User: The target is the SUI1 domain-containing protein: MPPQQQTAYLHRESGGRGGKVVSVVKNLILTEEDMKALAKKLKQECGTGGTVKDGMIEIQGEHRQRMAEVLRKLGYKVKIAGG

The starting antibody Fv, numbered sequentially along each chain: VH: EVQLVESGGGLVQPGGSLRLSCAASGFIFSIYSMNWVRQAPGKGLEWVGEIGDTVSSGTTHYAESVKGRFTISRDDSKNSLYLQMNSLKTEDTAVYYCARLGYEFYDDDEPYEYGQPWGQGTTVTVSS VL: DIVMTQTPLSLSVTPGQPASISCKSSQSLVDDAGVNLLNWVLQKPGQSPQRLIYEASNRASGVPDRFSGSGSGTDFTLKISRVEAEDVGVYYCMQSYGPRTFGQGTKLEIK

A model of the two together, with the target as the first chain:
Amino acid sequence: MPPQQQTAYLHRESGGRGGKVVSVVKNLILTEEDMKALAKKLKQECGTGGTVKDGMIEIQGEHRQRMAEVLRKLGYKVKIAGG
Amino acid sequence: EVQLVESGGGLVQPGGSLRLSCAASGFIFSIYSMNWVRQAPGKGLEWVGEIGDTVSSGTTHYAESVKGRFTISRDDSKNSLYLQMNSLKTEDTAVYYCARLGYEFYDDDEPYEYGQPWGQGTTVTVSS
Amino acid sequence: DIVMTQTPLSLSVTPGQPASISCKSSQSLVDDAGVNLLNWVLQKPGQSPQRLIYEASNRASGVPDRFSGSGSGTDFTLKISRVEAEDVGVYYCMQSYGPRTFGQGTKLEIK
């Protein structure tokens, strides 16, 4: 699905295990190939590690603002969430 | 409009079983962790447990008071959250709420909108 | 489990006067990004709970600005600058650093 037809949800997750923070992109409708490409770009732009699993991209640390900028430049609508 | 509606409460004897349901609408259910919270008559709120979103492998966590007796599940195709309660005790008598305890900002970084994350509750009475 | 301790457990306030509720956690609620994972929740009589404050100090949308949250680490405070009749109910702090836990609740009444 093209970026312009999708809304990416950026979740901040840190609860449950030791206060470590991850920034997670959810609600993506992409092929496995496109998911890996997007994850690589996000890791590069944030300068950190991350993983792809089950239709989402996890980036280590608090990077939602930077990730939102990257996703919006690619054409995605973005909603930021926490808790 | 975000809505959570609990059902399935009732009167059950100690040692019995009961299954609660929660119907969700007005938000993308599959991307949120969901929670059960209960309140015994005249008492405070007690967290019962949570289930992670399906893309996070649906991991469950439970309060110690219910571990081994209660099971949380979800069906994202039906926008539904479930609580299976087994080996019920009189101490489990409470109003049971389903809740989305996370929050979201509407369109970019707008503040979270007020007042939507809890259902009206369903009453479970465990009594002889 | 992270234990949440509220004081006082009951508060009787003359309308127009301030109110203050303390919440202390058994461990720090600060995550690696410096955010305090502490919420305040109000349950009005006969109603479901509703969120007032998230991340220690941010008001949820639609919450009057007479409500304010402060604190960091293990010590948190909810303040109501001028109590109104509709503010009656039970106030809970709730942490989301670990598996969620609530304080015991503080019942606010009008004198």

All structures and binding effects here are computed, not measured.

The first step is heavy-chain Ile31Met. What happens?

Advisor: Ile31 rests against target Tyr9, His11 and Lys26, with a backbone hydrogen bond to Lys26. The swap is predicted to be strongly damaging, so the starting design stays as the reference. No reliable pose emerges, but a long, flexible methionine may fit this patch less well than a compact, branched isoleucine.

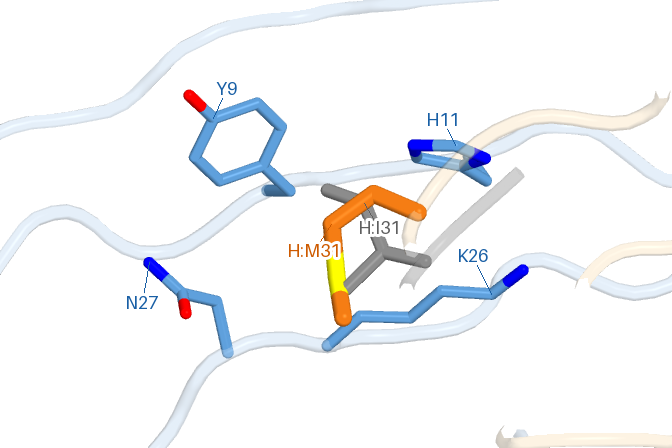
Heavy-chain Ile31Met with target Tyr9, His11, Lys26 and Asn27, showing the old side chain in gray, the new one in orange and target residues in blue. In every panel, a dashed line is a polar contact in that particular model; a bond that most other predictions lack is treated as absent in the text.

User: What about heavy-chain Tyr103Glu?

Advisor: Tyr103, in CDR-H3, lies against target Gly82 and Gly83 and pairs backbones with Gly82. The predicted effect is negative, and the variant's placement is uncertain. Glutamate probably covers these glycines less well than a flat ring.

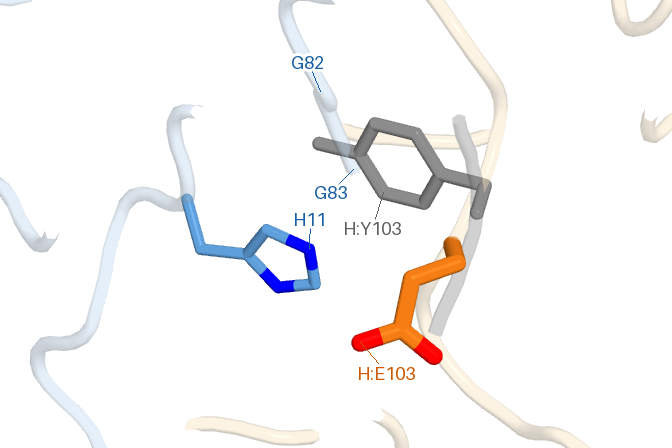
Heavy-chain Tyr103Glu beside target His11, Gly82 and Gly83.

User: And heavy-chain Asp53His and Tyr103Glu together with light-chain Ala33Ser?

Advisor: Asp53 forms a salt bridge with target Lys26, Tyr103 covers the target's terminal glycines, and Ala33 touches target Glu62. The combination is predicted to be highly damaging and yields no dependable pose. Losing the salt bridge may compound the cost of Tyr103Glu, though the contributions cannot be separated.

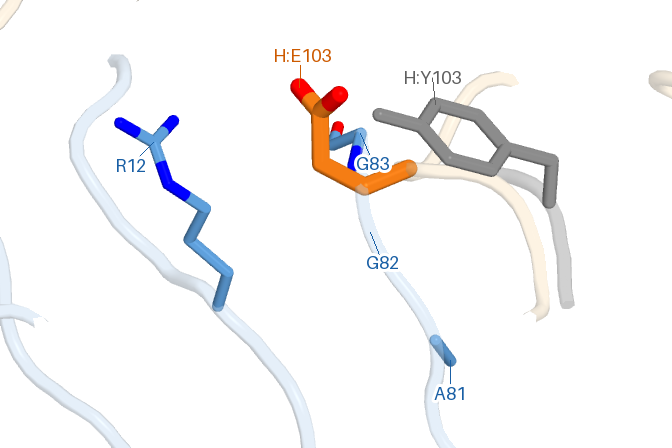
Heavy-chain Tyr103Glu, with the variant laid onto the earlier design's pose, near target Arg12, Ala81, Gly82 and Gly83.

User: How does light-chain Ala33Asp fare?

Advisor: Ala33 sits in CDR-L1 against target Glu62. The predicted effect is strongly negative. There is no trustworthy pose to inspect, but repulsion between the new aspartate and Glu62 is a plausible cause.

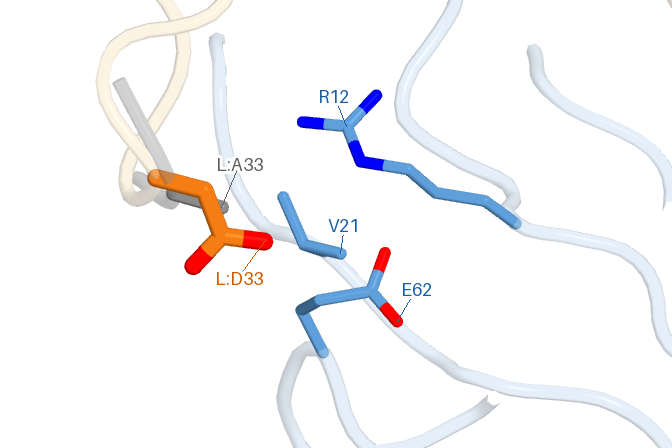
Light-chain Ala33Asp with target Arg12, Val21 and Glu62.

User: What does light-chain Ser96Asp do?

Advisor: Ser96, in CDR-L3, only grazes target Gly15. The swap is predicted to be tolerated, and the reference is unchanged. Aspartate makes the same marginal contact, which suggests the position contributes little.

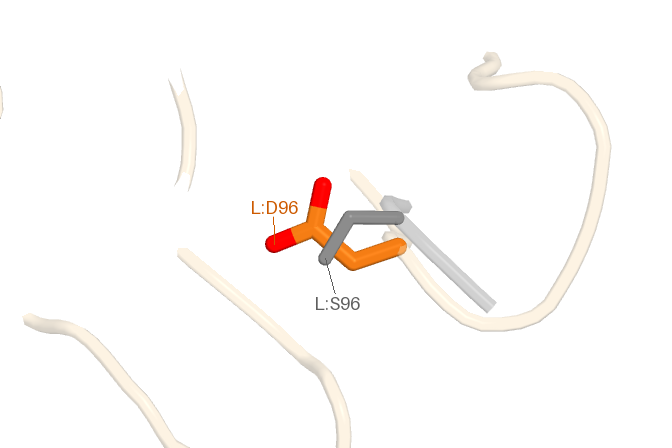
Light-chain Ser96Asp, with no target residue near enough to draw.

User: Suppose heavy-chain Ile31Phe comes with light-chain Asp32Ser and Pro99Asn?

Advisor: Ile31 occupies the target's Tyr9, His11 and Lys26 patch. Asp32 pairs backbones with target Gly19 and touches Lys20, while Pro99 has no consistent contact. Together the swaps are predicted to be severely damaging, leaving the pose unresolved. Phenylalanine could crowd its patch, but no single swap can be blamed.

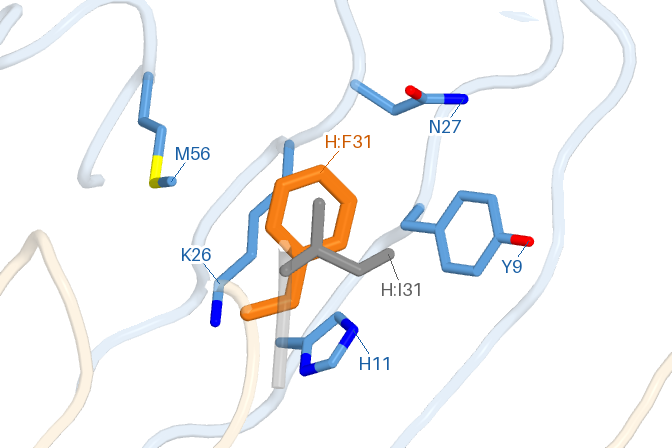
Heavy-chain Ile31Phe among target Tyr9, His11, Lys26, Asn27 and Met56.

User: And light-chain Pro99Trp?

Advisor: Pro99, in CDR-L3, has no steady partner on the target. This swap is predicted to be advantageous, and the variant becomes the reference. Tryptophan reaches target Gly16, where the absence of a side chain probably lets a broad ring approach the backbone. Elsewhere, heavy-chain Glu110 gains a salt bridge with target Lys77.

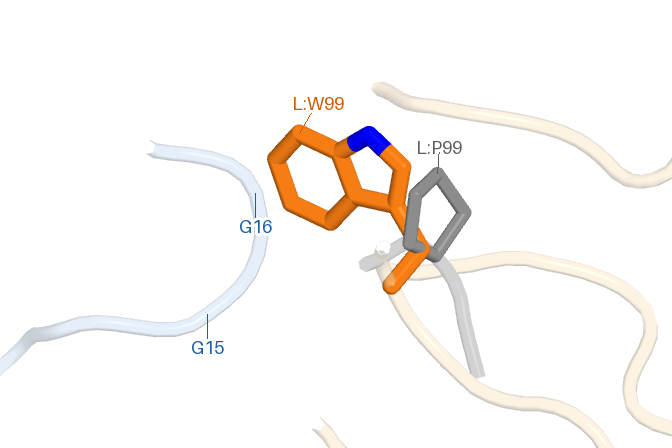
Light-chain Pro99Trp beside target Gly15 and Gly16.

User: What follows from heavy-chain Phe105Met?

Advisor: In the new reference, Phe105 contacts target Tyr9, Lys79 and Ala81. The predicted effect is neutral, and the swap is not kept. Methionine loses Tyr9 but holds Lys79 and Ala81, apparently enough nonpolar contact. The heavy-chain Glu110 salt bridge also disappears, suggesting that it matters little.

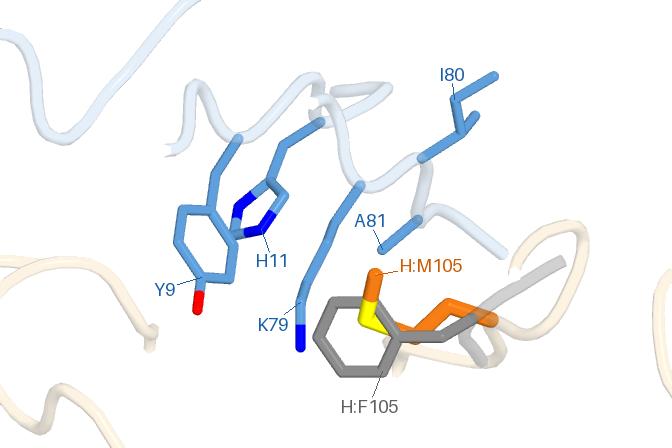
Heavy-chain Phe105Met with target Tyr9, His11, Lys79, Ile80 and Ala81.

User: How about light-chain Leu37Gln?

Advisor: Leu37 just brushes target Arg12 and Ser14. Glutamine is predicted to be damaging. It skims only Arg12, and CDR-H3 contacts rearrange: heavy-chain Tyr103 trades target His11 for Gly82 and Gly83, and heavy-chain Glu104 loses its backbone bond to Gly82. Leucine may help position the neighboring loop, as its own contacts explain little.

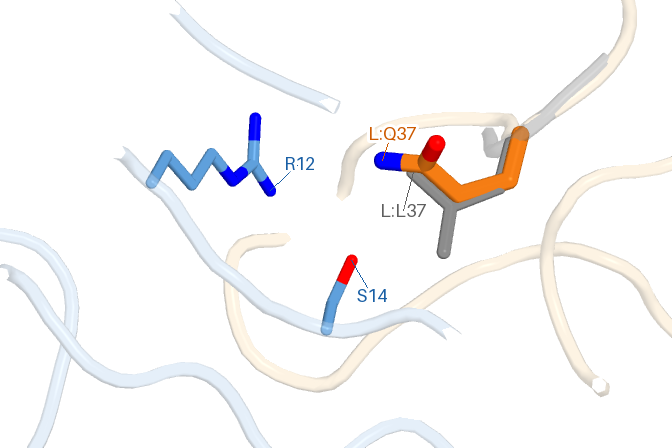
Light-chain Leu37Gln near target Arg12 and Ser14.

User: What happens with heavy-chain Ile31Leu?

Advisor: Ile31 still meets target Tyr9, His11 and Lys26. The predicted effect is strongly negative, with no credible pose. Leucine has the same size but branches farther from the backbone, so this patch seems to select for shape as well as hydrophobicity, consistent with the methionine result.

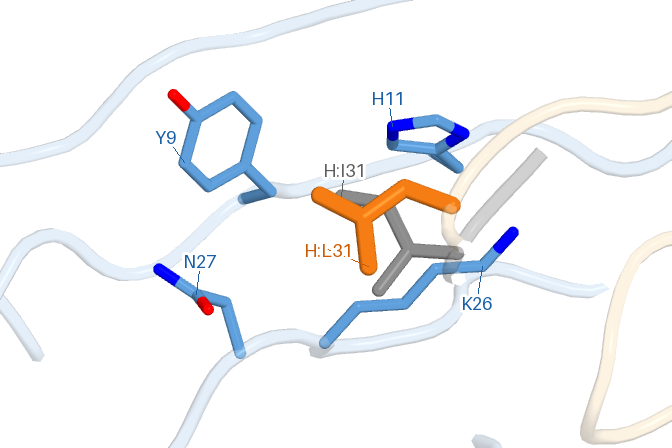
Heavy-chain Ile31Leu with target Tyr9, His11, Lys26 and Asn27.

User: And heavy-chain Phe105Met plus light-chain Asp32Gln and Tyr97His?

Advisor: Phe105 touches target Tyr9, Lys79 and Ala81, and Asp32 meets target Gly19 and Lys20. Tyr97 leans on Gly19 and pairs backbones with target Gly16. The set is predicted to be damaging. Gln32 keeps the old contacts, Met105 loses Tyr9, and His97 loses the Gly16 bond. Since Phe105Met alone is tolerated, one or both light-chain swaps are the likelier cause.

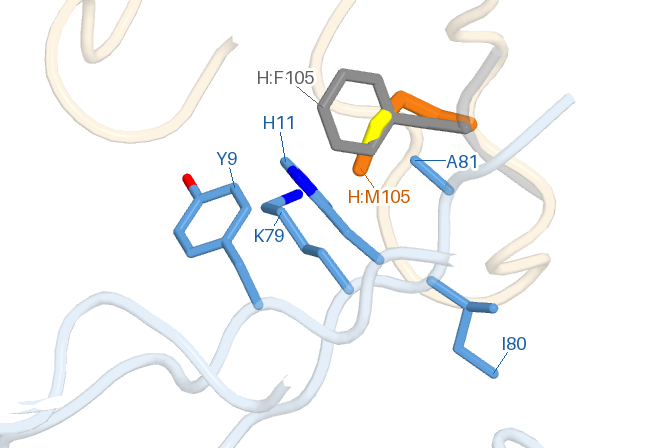
Heavy-chain Phe105Met beside target Tyr9, His11, Lys79, Ile80 and Ala81.

User: What about light-chain Asp32Ser by itself?

Advisor: Asp32 lies against target Gly19 and Lys20, bonded backbone to backbone with Gly19. The predicted effect is negative. Serine keeps that bond and adds hydrogen bonds to the backbone of target Gly19 and Val21, but loses the packing. Aspartate's charge may suit the nearby Lys20 in a way that the added bonds cannot replace.

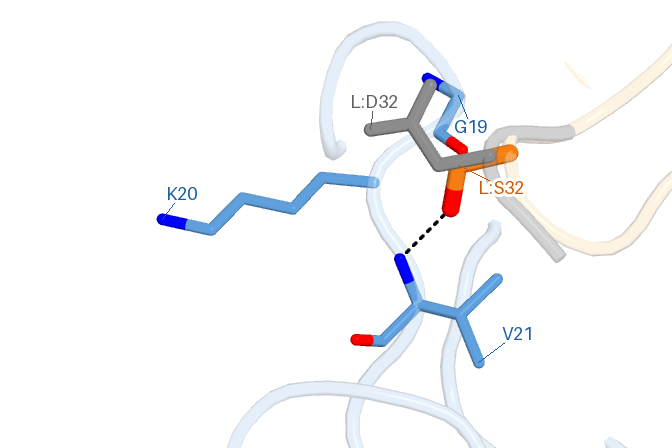
Light-chain Asp32Ser with target Gly19, Lys20 and Val21.

User: How do heavy-chain Ser56Lys, Glu104Asp and Phe105Tyr fare together?

Advisor: Ser56 hardly reaches target Met56, Glu104 pairs backbones with target Gly82, and Phe105 rests on target Tyr9, Lys79 and Ala81. This step is predicted to be advantageous, and all three swaps enter the reference.

Lys56 forms a salt bridge with target Glu13, and Asp104 preserves the Gly82 bond. Tyr105 keeps the ring's contacts, adds target Ile80 and His11, and hydrogen-bonds to His11. Heavy-chain Thr54 also settles against target Asp54. The charge pair and the hydroxyl are both plausible contributors, but neither is tested alone.

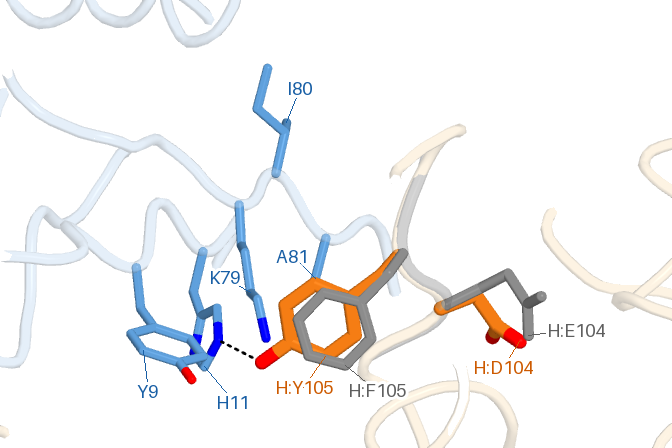
Heavy-chain Phe105Tyr and Glu104Asp with target Tyr9, His11, Lys79, Ile80 and Ala81.

User: What does heavy-chain Tyr106Met do?

Advisor: Tyr106 hydrogen-bonds to target Arg64, and both touches and pairs backbones with target Ile80. Methionine is predicted to be tolerated but is not carried forward. Only the backbone bond survives, suggesting that the main chain matters more here than the ring.

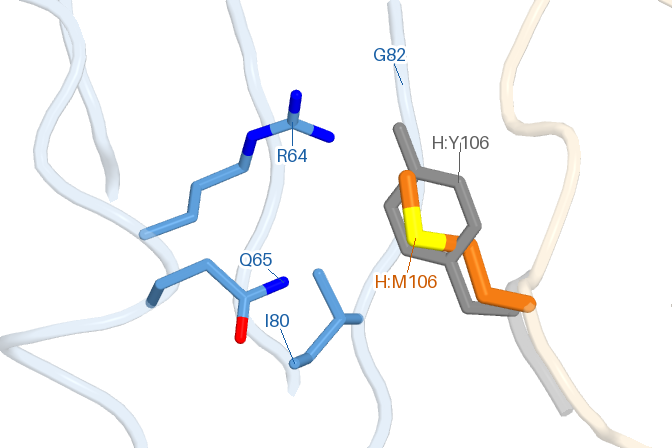
Heavy-chain Tyr106Met near target Arg64, Gln65, Ile80 and Gly82.

User: And heavy-chain Asp53Asn?

Advisor: Asp53, in CDR-H2, forms a salt bridge with target Lys26 while sitting near the like charge of target Glu13. The predicted effect is strongly negative. Asparagine still hydrogen-bonds to Lys26, but the charge pairing is gone. Heavy-chain Lys56 also loses its bridge to Glu13, and heavy-chain Val55 and Tyr103 lose target Met56 and His11, respectively. The acid probably anchors the loop, outweighing any repulsion.

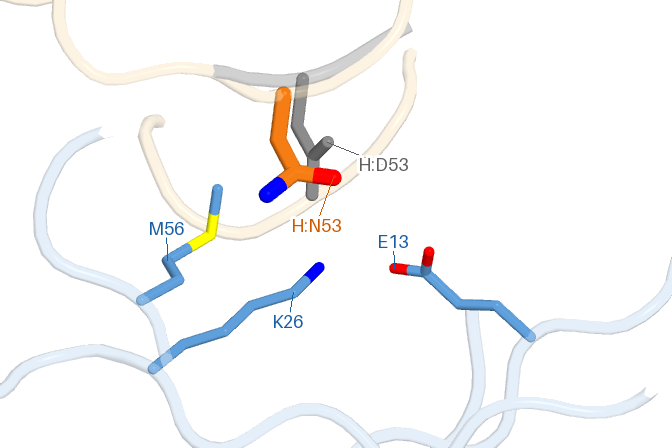
Heavy-chain Asp53Asn with target Glu13, Lys26 and Met56.

User: How about heavy-chain Glu110Gln?

Advisor: Glu110 has no persistent target contact in this reference. The predicted effect is neutral, and glutamate stays. Glutamine merely skims target Lys79, as might be expected of a peripheral position.

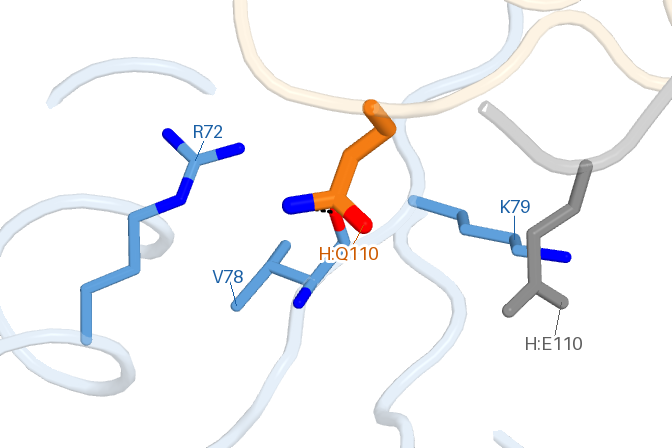
Heavy-chain Glu110Gln, with the old binder laid onto the new pose, near target Arg72, Val78 and Lys79.

User: What happens with heavy-chain Val55Ser?

Advisor: Val55 rests on target Met56. The predicted effect is positive, so serine joins the reference. It retains the Met56 contact and gains a backbone hydrogen bond to target Lys53. A smaller, unbranched side chain may let the loop adopt the geometry for that bond.

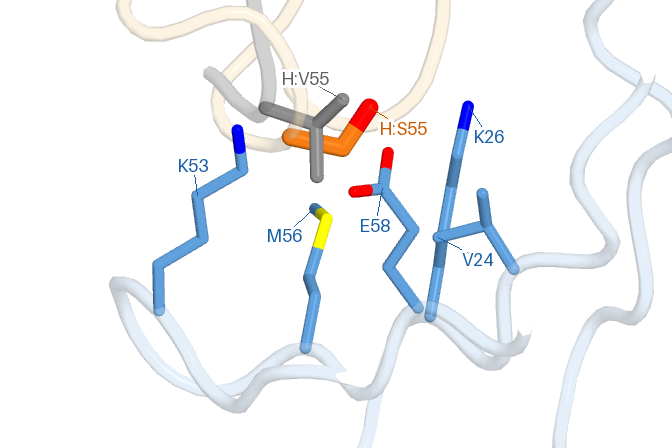
Heavy-chain Val55Ser among target Val24, Lys26, Lys53, Met56 and Glu58.

User: And heavy-chain Thr54Val?

Advisor: Thr54 contacts target Asp54 and Met56. Valine is predicted to be tolerated, leaving the reference as it is. It has a similar shape and touches the same residues, so the hydroxyl appears dispensable.

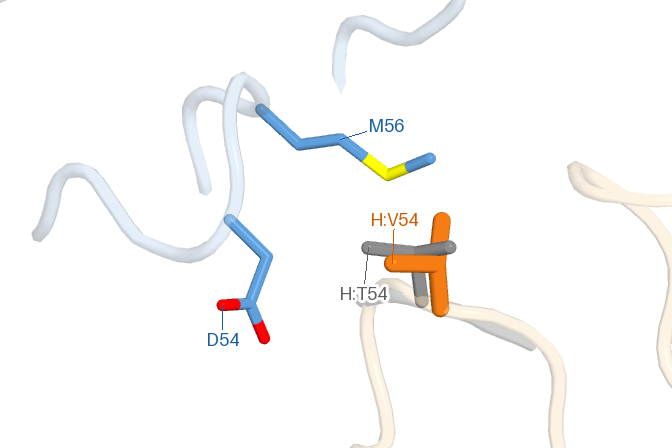
Heavy-chain Thr54Val beside target Asp54 and Met56.

User: Which design is best overall?

Advisor: It carries light-chain Pro99Trp and heavy-chain Val55Ser, Ser56Lys, Glu104Asp and Phe105Tyr. Their combined predicted effect is strongly positive relative to the start, and the interface is modelled with confidence.

Its sequence is: VH: EVQLVESGGGLVQPGGSLRLSCAASGFIFSIYSMNWVRQAPGKGLEWVGEIGDTSKSGTTHYAESVKGRFTISRDDSKNSLYLQMNSLKTEDTAVYYCARLGYDYYDDDEPYEYGQPWGQGTTVTVSS VL: DIVMTQTPLSLSVTPGQPASISCKSSQSLVDDAGVNLLNWVLQKPGQSPQRLIYEASNRASGVPDRFSGSGSGTDFTLKISRVEAEDVGVYYCMQSYGWRTFGQGTKLEIK

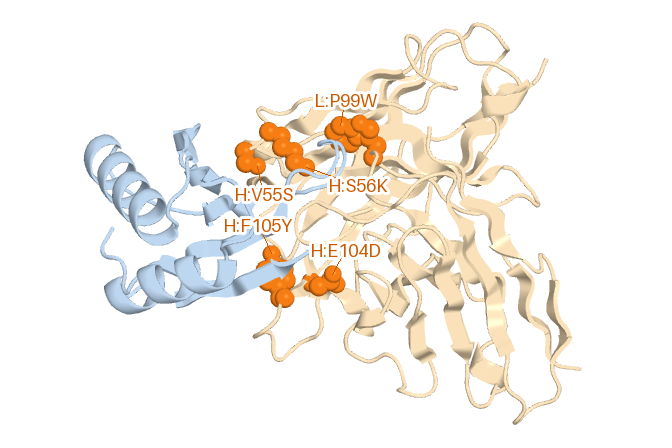
The whole final complex, with the target pale blue, the binder pale orange and side chains that differ from the start as orange spheres.

User: What does this target want from a binder?

Advisor: On the heavy-chain side, the predictions favor Ile31 against target Tyr9, His11 and Lys26, and a negatively charged Asp53 paired with Lys26. They also favor a small Ser55, an aromatic Tyr103, and CDR-H3 backbone pairing with target Ile80 and Gly82. Heavy-chain Lys56 facing target Glu13 and Tyr105 bonding to target His11 are supported only as a set with Asp104.

On the light-chain side, they favor Trp99 against the target's glycine-rich loop, Asp32 beside target Gly19, and a nonpolar Leu37. Light-chain Tyr97 also holds that loop, and light-chain Asp31 pairs with target Arg12, though neither is tested alone.

Heavy-chain positions 54, 106 and 110 and light-chain position 96 accept the swaps tried. The predictions argue against reshaping heavy-chain Ile31, neutralizing heavy-chain Asp53 or light-chain Asp32, putting glutamine at light-chain position 37, and placing an acid at heavy-chain position 103 or at light-chain position 33, next to target Glu62.